# Side-chain swaps in an antibody against a HIT family protein

A phenylalanine sits in a loop near the C-terminal end of the target, a HIT family protein from Paenibacillaceae. It belongs to a patch of loops and helices where hydrophobic side chains lie among many glutamates and aspartates. The binder designed against this patch was an antibody Fv.

Target sequence: MNPNNCFYCTEEYKDYMKEVAILAHSRVYLNNEQEYPGRCYVVLDIHKTELFQLDDEKLAGYMKDVAKVAQAIQHVFSPDKINYAVYGDIDSHIHFHLVPKTRAGKMWGWPFELTGEEGKKKFLTEEQYQSIIDKLKAHL

Starting heavy and light variable domains: VH: QVQLVQSGAELKKPGSSVKVSCKASGYQFTVFSMNWVKQAPGQGLEWIGRIRPSDGSTHYNQDFKDKATLTVDKSTNTAYMELSSLRSEDTAVYYCARNLYRAFRDWGQGTLVTVSS VL: DIQMTQSPSTLSASVGDRVTITCKASENIHALLSWYQQKPGKAPKLLIYGANKLKTGVPSRFSGSGSGTDFTLTISSLQPDDFATYYCGQGFSYPRTFGQGTKVEVK

Predicted starting complex, target first:
Amino acid sequence: MNPNNCFYCTEEYKDYMKEVAILAHSRVYLNNEQEYPGRCYVVLDIHKTELFQLDDEKLAGYMKDVAKVAQAIQHVFSPDKINYAVYGDIDSHIHFHLVPKTRAGKMWGWPFELTGEEGKKKFLTEEQYQSIIDKLKAHL
Amino acid sequence: QVQLVQSGAELKKPGSSVKVSCKASGYQFTVFSMNWVKQAPGQGLEWIGRIRPSDGSTHYNQDFKDKATLTVDKSTNTAYMELSSLRSEDTAVYYCARNLYRAFRDWGQGTLVTVSS
Amino acid sequence: DIQMTQSPSTLSASVGDRVTITCKASENIHALLSWYQQKPGKAPKLLIYGANKLKTGVPSRFSGSGSGTDFTLTISSLQPDDFATYYCGQGFSYPRTFGQGTKVEVK
């Protein structure tokens, strides 16, 4: 995938997520769908499609960014567990899903599942999104 | 339950402009991009552009960048498309459509714009 | 721009027939292909997204397959409600583009 067609480089992603912060090696976004409250993306700041393409400094710095975001999510949402996933089959630009889960919540014990159907209860108001963004930023 | 309700048919003279509305209900208007699609009589579908209601940003098909202007009114959950300098080839049904998962899930009923002298 | 080419342009079929419509993209679009149904005077209606995922409420006789550049919509047993025009559309890149359409009409 080249940068001219990349979901993250051409800003198409902004239809699906909201900017939270810019970190040393990444950009942090809050997912529009909040079935898992606090679900975020940590998107690598450069167009690379495999982790092994990063030199040691970039790779370590990117993983430190991922850990910072996970800690911010822990502070704001107090999940029972955070799941970390990288899926690059279609949108190969390196990005992590950070998925906060609760023991009584969806898919406990199993990988989280993306659905093609919207759940209206899983979308928030603009005021609610901004409140979450502000809280997360305070811990980054 | 998602509904996109468009304004009524328009009969316009060449050289004039028209503004088509698309009022959204049943979902969080600012969460999803709104797209516009042209269908000339007896023809297929042609994407005009999209607008992101949260910040008003647009992306146009190059073929329409000098023809169409997309705007939104977040207070009324309404998207607008203005077509300028109308010509006979602008005669078409125009649809608004909500993007979800990189597909057009919900469509308005269409607005016929007829341009004739 | 990614060109989408459908085949055939028109298809005559009878109720009960297995109907197959193909869509070819000029570039790799992975699985980001959708199928739409349109009846005269009506808006298009999404049937399938992500190449093979059925939208909720669409009958199971509709199925999609393919990835990359070659895609297929199949109606396993055509019903009277299925006589319509079908469009494919790609969601991989801007501008969004559609196939020219396939009209499925009564034989």

All structures and changes in binding described here came from calculation, not from experiment. Residues are numbered sequentially along each chain, without an antibody numbering scheme. Each mutant was made from, and compared with, the best design up to that point, called the parent sequence. The starting design had no reliable placement on the target.

## 1. Heavy Gln28→Thr

Swapping heavy Gln28 for Thr left predicted affinity about the same. This CDR-H1 position went from a long polar side chain to a short one, and neither version gave a dependable model of the complex. The parent sequence was kept.

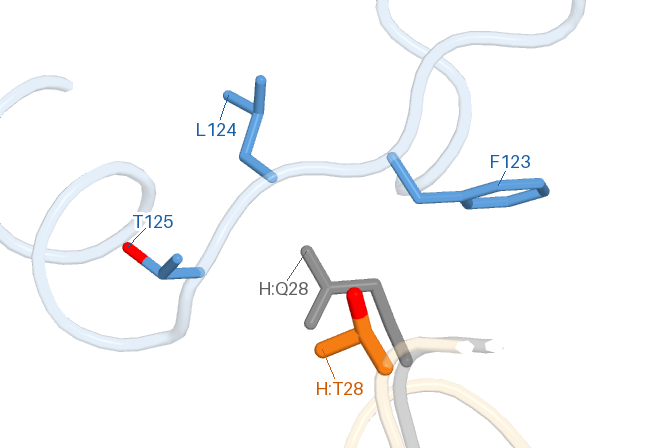
Heavy Gln28→Thr with target Phe123, Leu124 and Thr125; in the close-ups the old side chain is gray, the new one orange and the target's residues blue. These views use one predicted model apiece and draw its polar contacts as dashes; the discussion ignores those that don't recur across predictions.

## 2. Heavy Arg105→Asn and light Arg96→Leu

The mutant combining heavy Arg105→Asn with light Arg96→Leu was disfavored by the calculation and dropped. It removed a positive charge from both CDR-H3 and CDR-L3, which plausibly suited an acidic surface poorly. The complex remained unresolved, however, and neither swap could be blamed individually.

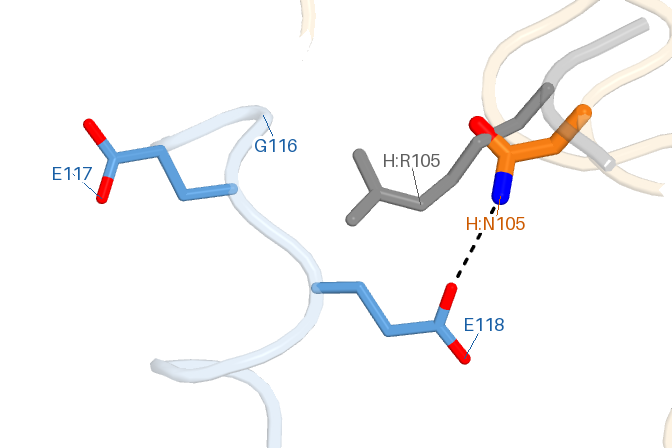
Heavy Arg105→Asn with target Gly116, Glu117 and Glu118.

## 3. Heavy Phe32→Asn

With heavy Phe32→Asn, predicted affinity fell. A small polar amide replaced an aromatic ring in CDR-H1. The lost nonpolar surface may have mattered, but no contacts could be trusted before or after the swap. Phe stayed.

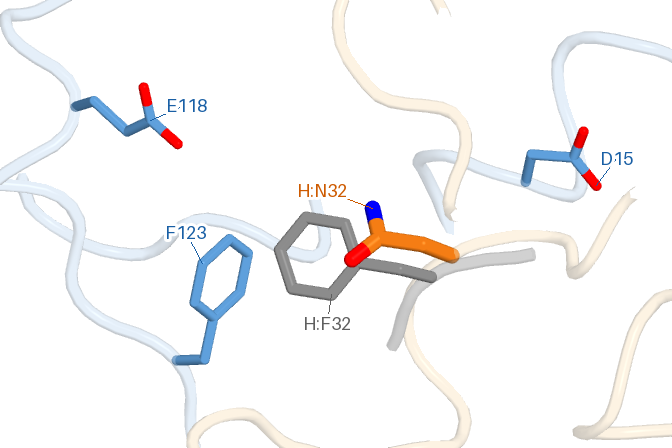
Heavy Phe32→Asn with target Asp15, Glu118 and Phe123.

## 4. Light Tyr49→Pro

Light Tyr49→Pro was expected to hurt binding and was discarded. Proline restricts the backbone and lacks an amide hydrogen, so it may have disturbed the framework just before CDR-L2. There was no settled interface against which to check that idea.

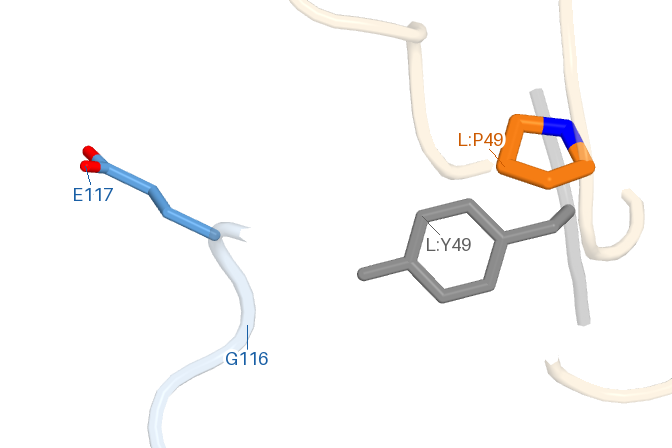
Light Tyr49→Pro with target Gly116 and Glu117.

## 5. Heavy Thr30→Gln

Replacing heavy Thr30 with Gln lowered predicted affinity, so Thr was retained. The swap put a longer, more flexible polar side chain into CDR-H1. With the antibody's position still uncertain, contacts offered no explanation.

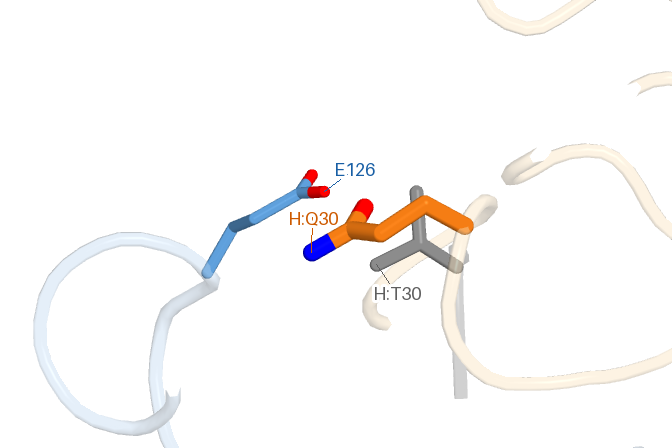
Heavy Thr30→Gln with target Glu126.

## 6. Heavy Arg102→Ile

Heavy Arg102→Ile was disfavored by the calculation and was not carried forward. It exchanged a long cationic side chain in CDR-H3 for a branched hydrocarbon. Losing positive charge against an acidic target was a possible cause, although neither design docked convincingly.

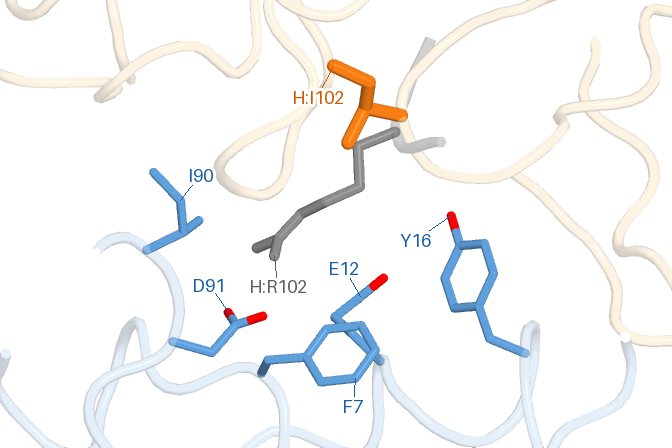
Heavy Arg102→Ile with target Phe7, Glu12, Tyr16, Ile90 and Asp91.

## 7. Heavy Phe104→Leu and light Lys53→Leu

Together, heavy Phe104→Leu and light Lys53→Leu made no appreciable difference to predicted affinity. CDR-H3 lost a ring and CDR-L2 lost a charge, while the binding mode stayed undefined. Both swaps may have been neutral, or their effects may have cancelled. The parent sequence stood.

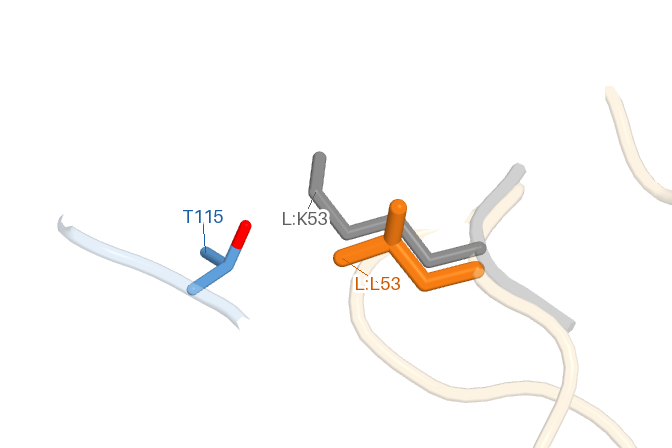
Light Lys53→Leu with target Thr115.

## 8. Heavy Phe32→Ile

Predicted affinity fell when heavy Phe32 became Ile. The model again supplied no dependable contacts. Since polar Asn and nonpolar Ile had both fared worse here, the ring's size or shape seemed to matter beyond hydrophobicity alone. Phe remained.

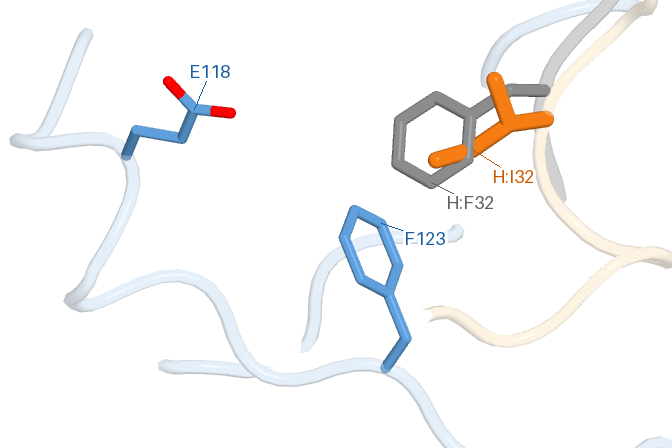
Heavy Phe32→Ile with target Glu118 and Phe123.

## 9. Heavy Gln28→Ile

Heavy Gln28→Ile raised predicted affinity sharply. The antibody now took up a well-defined position, with the new CDR-H1 side chain resting against target Phe123 and Leu124.

Thr at the same position had changed little. Both Thr and Ile branch at the beta carbon, but Ile is larger and has no hydroxyl, so the gain probably came from covering a hydrophobic patch with enough nonpolar surface. This mutant became the parent sequence.

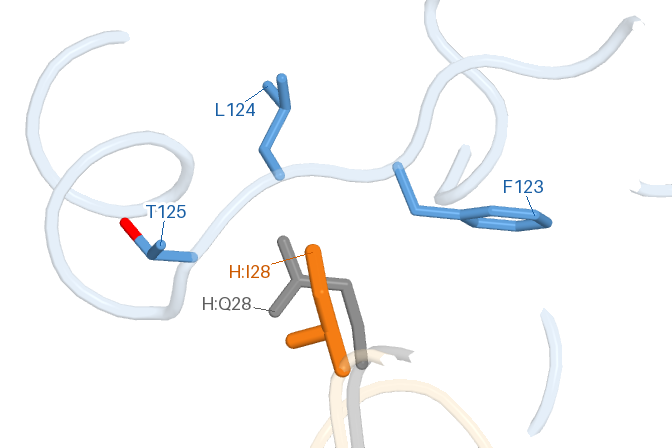
Heavy Gln28→Ile with target Phe123, Leu124 and Thr125.

## 10. Heavy Phe32→Ile

Tried on the new parent sequence, heavy Phe32→Ile caused a steep fall in predicted affinity. The Phe ring had lain against target Phe123, and with Ile the complex could no longer be modelled reliably. A broad aromatic side chain apparently supplied packing that Ile could not, consistent with the earlier Asn and Ile results. The swap was rejected.

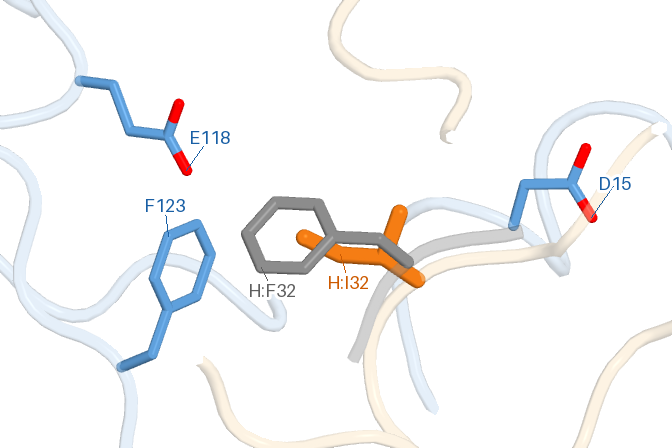
Heavy Phe32→Ile with target Asp15, Glu118 and Phe123.

## 11. Light Ala31→Ile

Light Ala31→Ile was favored by the calculation and joined the parent sequence. Ala in CDR-L1 had made no consistent contact, whereas Ile reached target Ile90, a natural partner for a hydrocarbon side chain.

Elsewhere, heavy Arg50 gained a salt bridge to target Asp15, and heavy Arg52 lost a hydrogen bond to the backbone of target Glu11. The benefit may therefore have combined local packing with a wider adjustment of the interface.

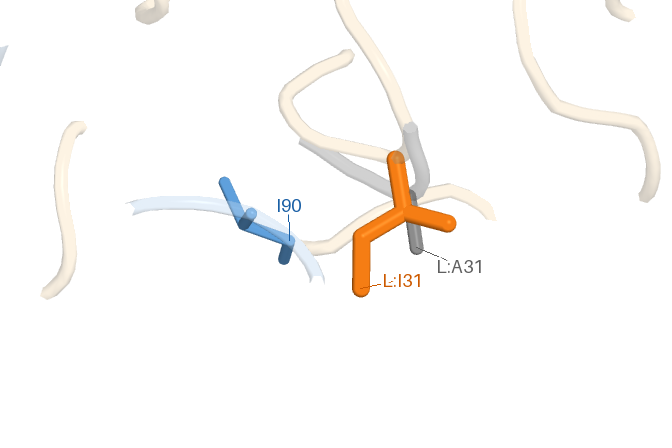
Light Ala31→Ile with target Ile90.

## 12. Heavy Val31→His and light Tyr94→His

Pairing heavy Val31→His with light Tyr94→His was expected to hurt binding badly. Heavy Val31 in CDR-H1 had nestled against target Asn32, Phe123 and Tyr129. Light Tyr94 in CDR-L3 had leaned on target Glu12 and hydrogen-bonded to target Asp15.

The mutant had no trustworthy placement and was dropped. His may have been too bulky and polar to replace Val, or too short to stand in for Tyr, but the two effects could not be separated.

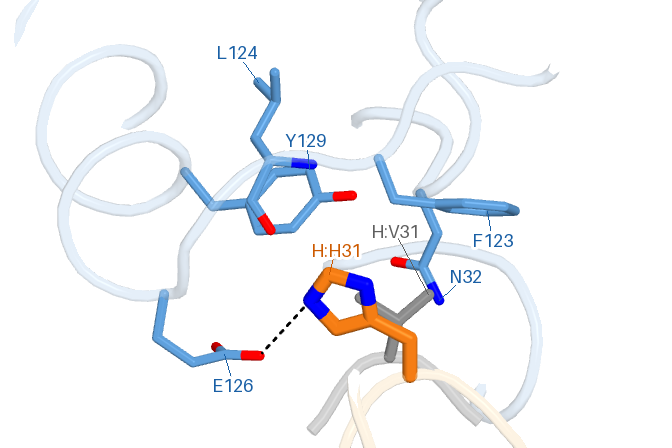
Heavy Val31→His with target Asn32, Phe123, Leu124, Glu126 and Tyr129.

## 13. Heavy Ser33→Ala

Predicted affinity rose with heavy Ser33→Ala, and the swap was kept. Both versions of this CDR-H1 residue only grazed target Asp15, so its own contacts did not explain the gain.

Heavy Arg52 recovered its hydrogen bond to the backbone of target Glu11, and heavy Tyr101 settled against target Thr115, while light Phe92 lost touch with target Asn5. Removing the hydroxyl may have let nearby loops sit differently.

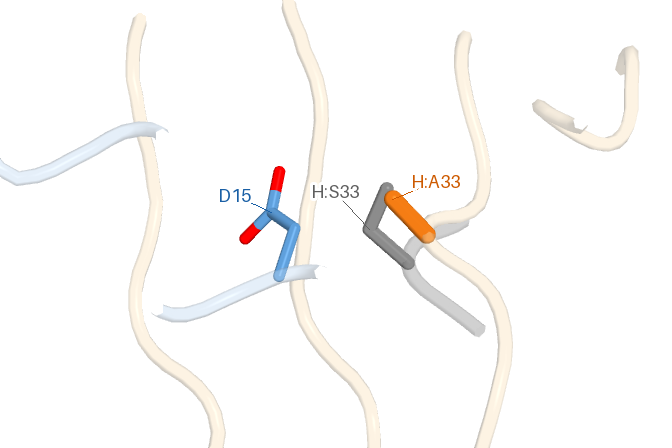
Heavy Ser33→Ala with target Asp15.

## 14. Heavy Ala33→Ser and heavy Arg102→Ile

The combination of heavy Ala33→Ser and heavy Arg102→Ile was strongly disfavored by the calculation. Ala33 had merely brushed target Asp15, but Arg102 had packed against target Phe7 and formed a salt bridge with target Asp91. The mutant lost its defined binding position and was discarded.

Ser33 alone simply restored the previous parent sequence, which had scored lower but still docked. That suggested the further damage came from losing Arg102, whose charge Ile could not replace.

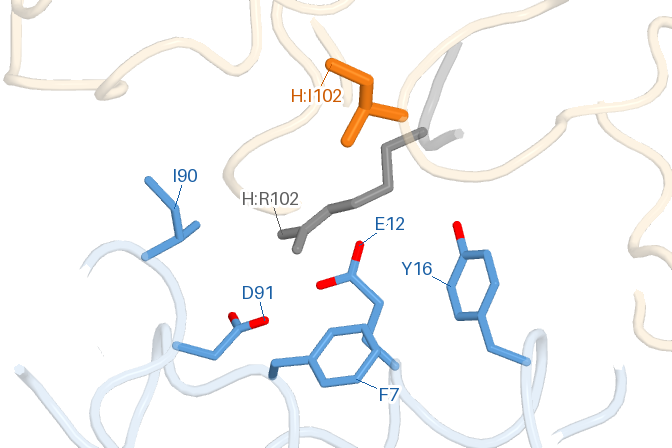
Heavy Arg102→Ile with target Phe7, Glu12, Tyr16, Ile90 and Asp91.

## 15. Heavy Ser54→Thr

Heavy Ser54→Thr reduced predicted affinity, and Ser was retained. Ser in CDR-H2 had made glancing contact with target Glu126, and Thr skimmed both that residue and target Lys18. The extra methyl group found no substantial packing, but such faint contacts did not account for the loss.

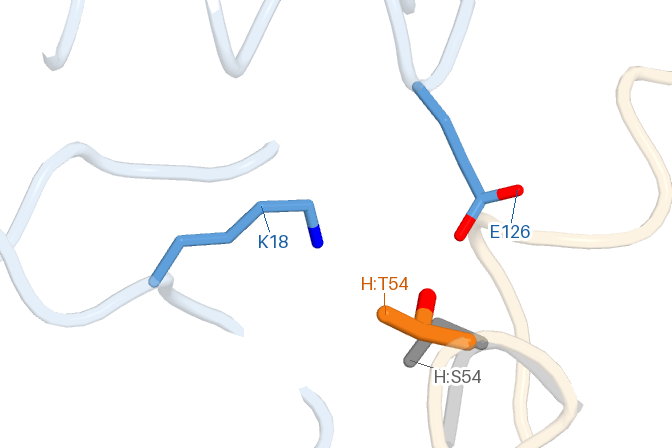
Heavy Ser54→Thr with target Lys18 and Glu126.

## 16. Heavy Arg50→Glu

When heavy Arg50 became Glu, predicted affinity fell a long way. Arg in CDR-H2 had packed against target Asp15 and formed a salt bridge with it. Glu placed a negative charge beside that same carboxylate, probably turning attraction into repulsion.

Heavy Tyr101 also lost its packing against target Thr115 and Gly116. A new hydrogen bond from the heavy Arg102 backbone to target Tyr16 evidently did not compensate, and the parent sequence was kept.

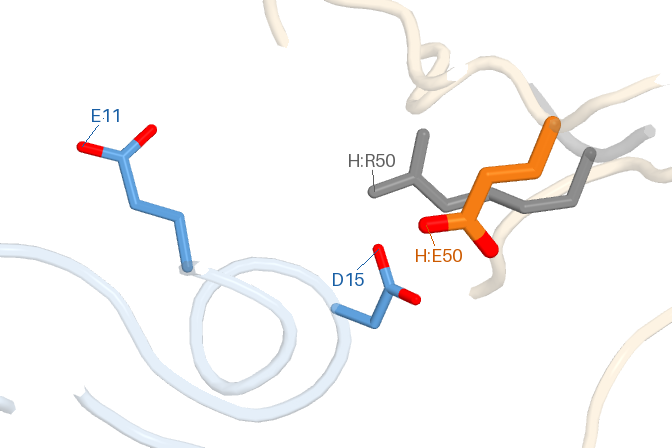
Heavy Arg50→Glu with target Glu11 and Asp15.

## 17. Heavy Leu100→Phe and light His30→Asn

Heavy Leu100→Phe and light His30→Asn together were expected to help binding, and both were carried forward. In CDR-H3, Phe lay against target Glu118 as Leu had. In CDR-L1, Asn preserved the packing of His against target Ile90 and added a hydrogen bond to the backbone of target Asp89.

Heavy Tyr101 gained a hydrogen bond to target Glu33, light Phe92 returned to target Asn5, and heavy Arg52 lost its bond to the target Glu11 backbone. The larger ring or the new amide could have contributed, but neither swap was tried alone.

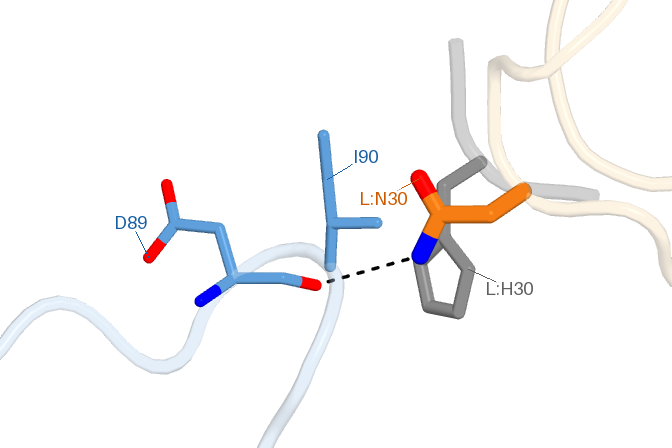
Light His30→Asn with target Asp89 and Ile90.

## The resulting design

The best design overall carried heavy Gln28→Ile, Ser33→Ala and Leu100→Phe, together with light His30→Asn and Ala31→Ile. Its predicted affinity was far above that of the starting design, and its interface was modelled with confidence.

Final sequence: VH: QVQLVQSGAELKKPGSSVKVSCKASGYIFTVFAMNWVKQAPGQGLEWIGRIRPSDGSTHYNQDFKDKATLTVDKSTNTAYMELSSLRSEDTAVYYCARNFYRAFRDWGQGTLVTVSS VL: DIQMTQSPSTLSASVGDRVTITCKASENINILLSWYQQKPGKAPKLLIYGANKLKTGVPSRFSGSGSGTDFTLTISSLQPDDFATYYCGQGFSYPRTFGQGTKVEVK

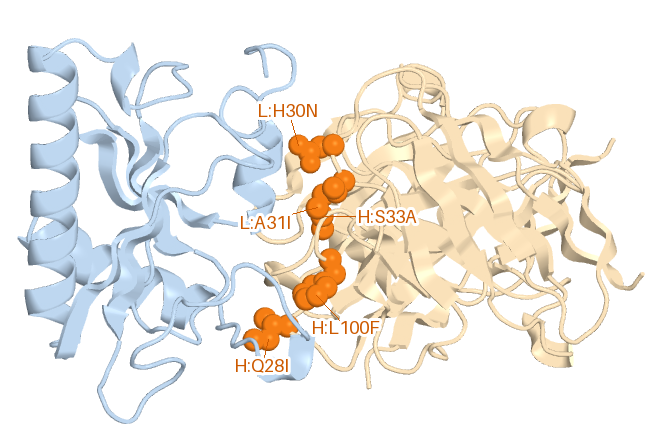
The whole final complex, with the target pale blue, the binder pale orange and the side chains that differ from the start as orange spheres.

## What this target wants from a binder

The predictions favored hydrophobic cover for two target loops. Around target Phe123 and Leu124, that meant a sizeable aliphatic side chain at heavy 28 and an aromatic ring at heavy 32, with heavy Val31 alongside. At target Ile90, they favored Ile at light 31, flanked by light Leu32 and Asn30.

They also favored positive charge opposite the target's carboxylates, most clearly heavy Arg50 at target Asp15 and heavy Arg102 at target Asp91. The final model contained further salt bridges that were never tested singly: heavy Arg52 to target Asp15, heavy Arg98 and Arg105 to target Glu118, heavy Lys74 to target Glu126, and light Arg96 to target Glu12. Heavy Phe100 and Tyr101 added packing along the target stretch from Thr115 to Glu118, and Ala was preferred to Ser at heavy 33.

The calculations argued against an acid facing target Asp15, against replacing heavy Phe32 with Asn or Ile, and against trading heavy Arg102 for a hydrocarbon. They also disfavored the paired histidines at heavy 31 and light 94, proline at light 49, and the larger polar residues tried at heavy 30 and 54.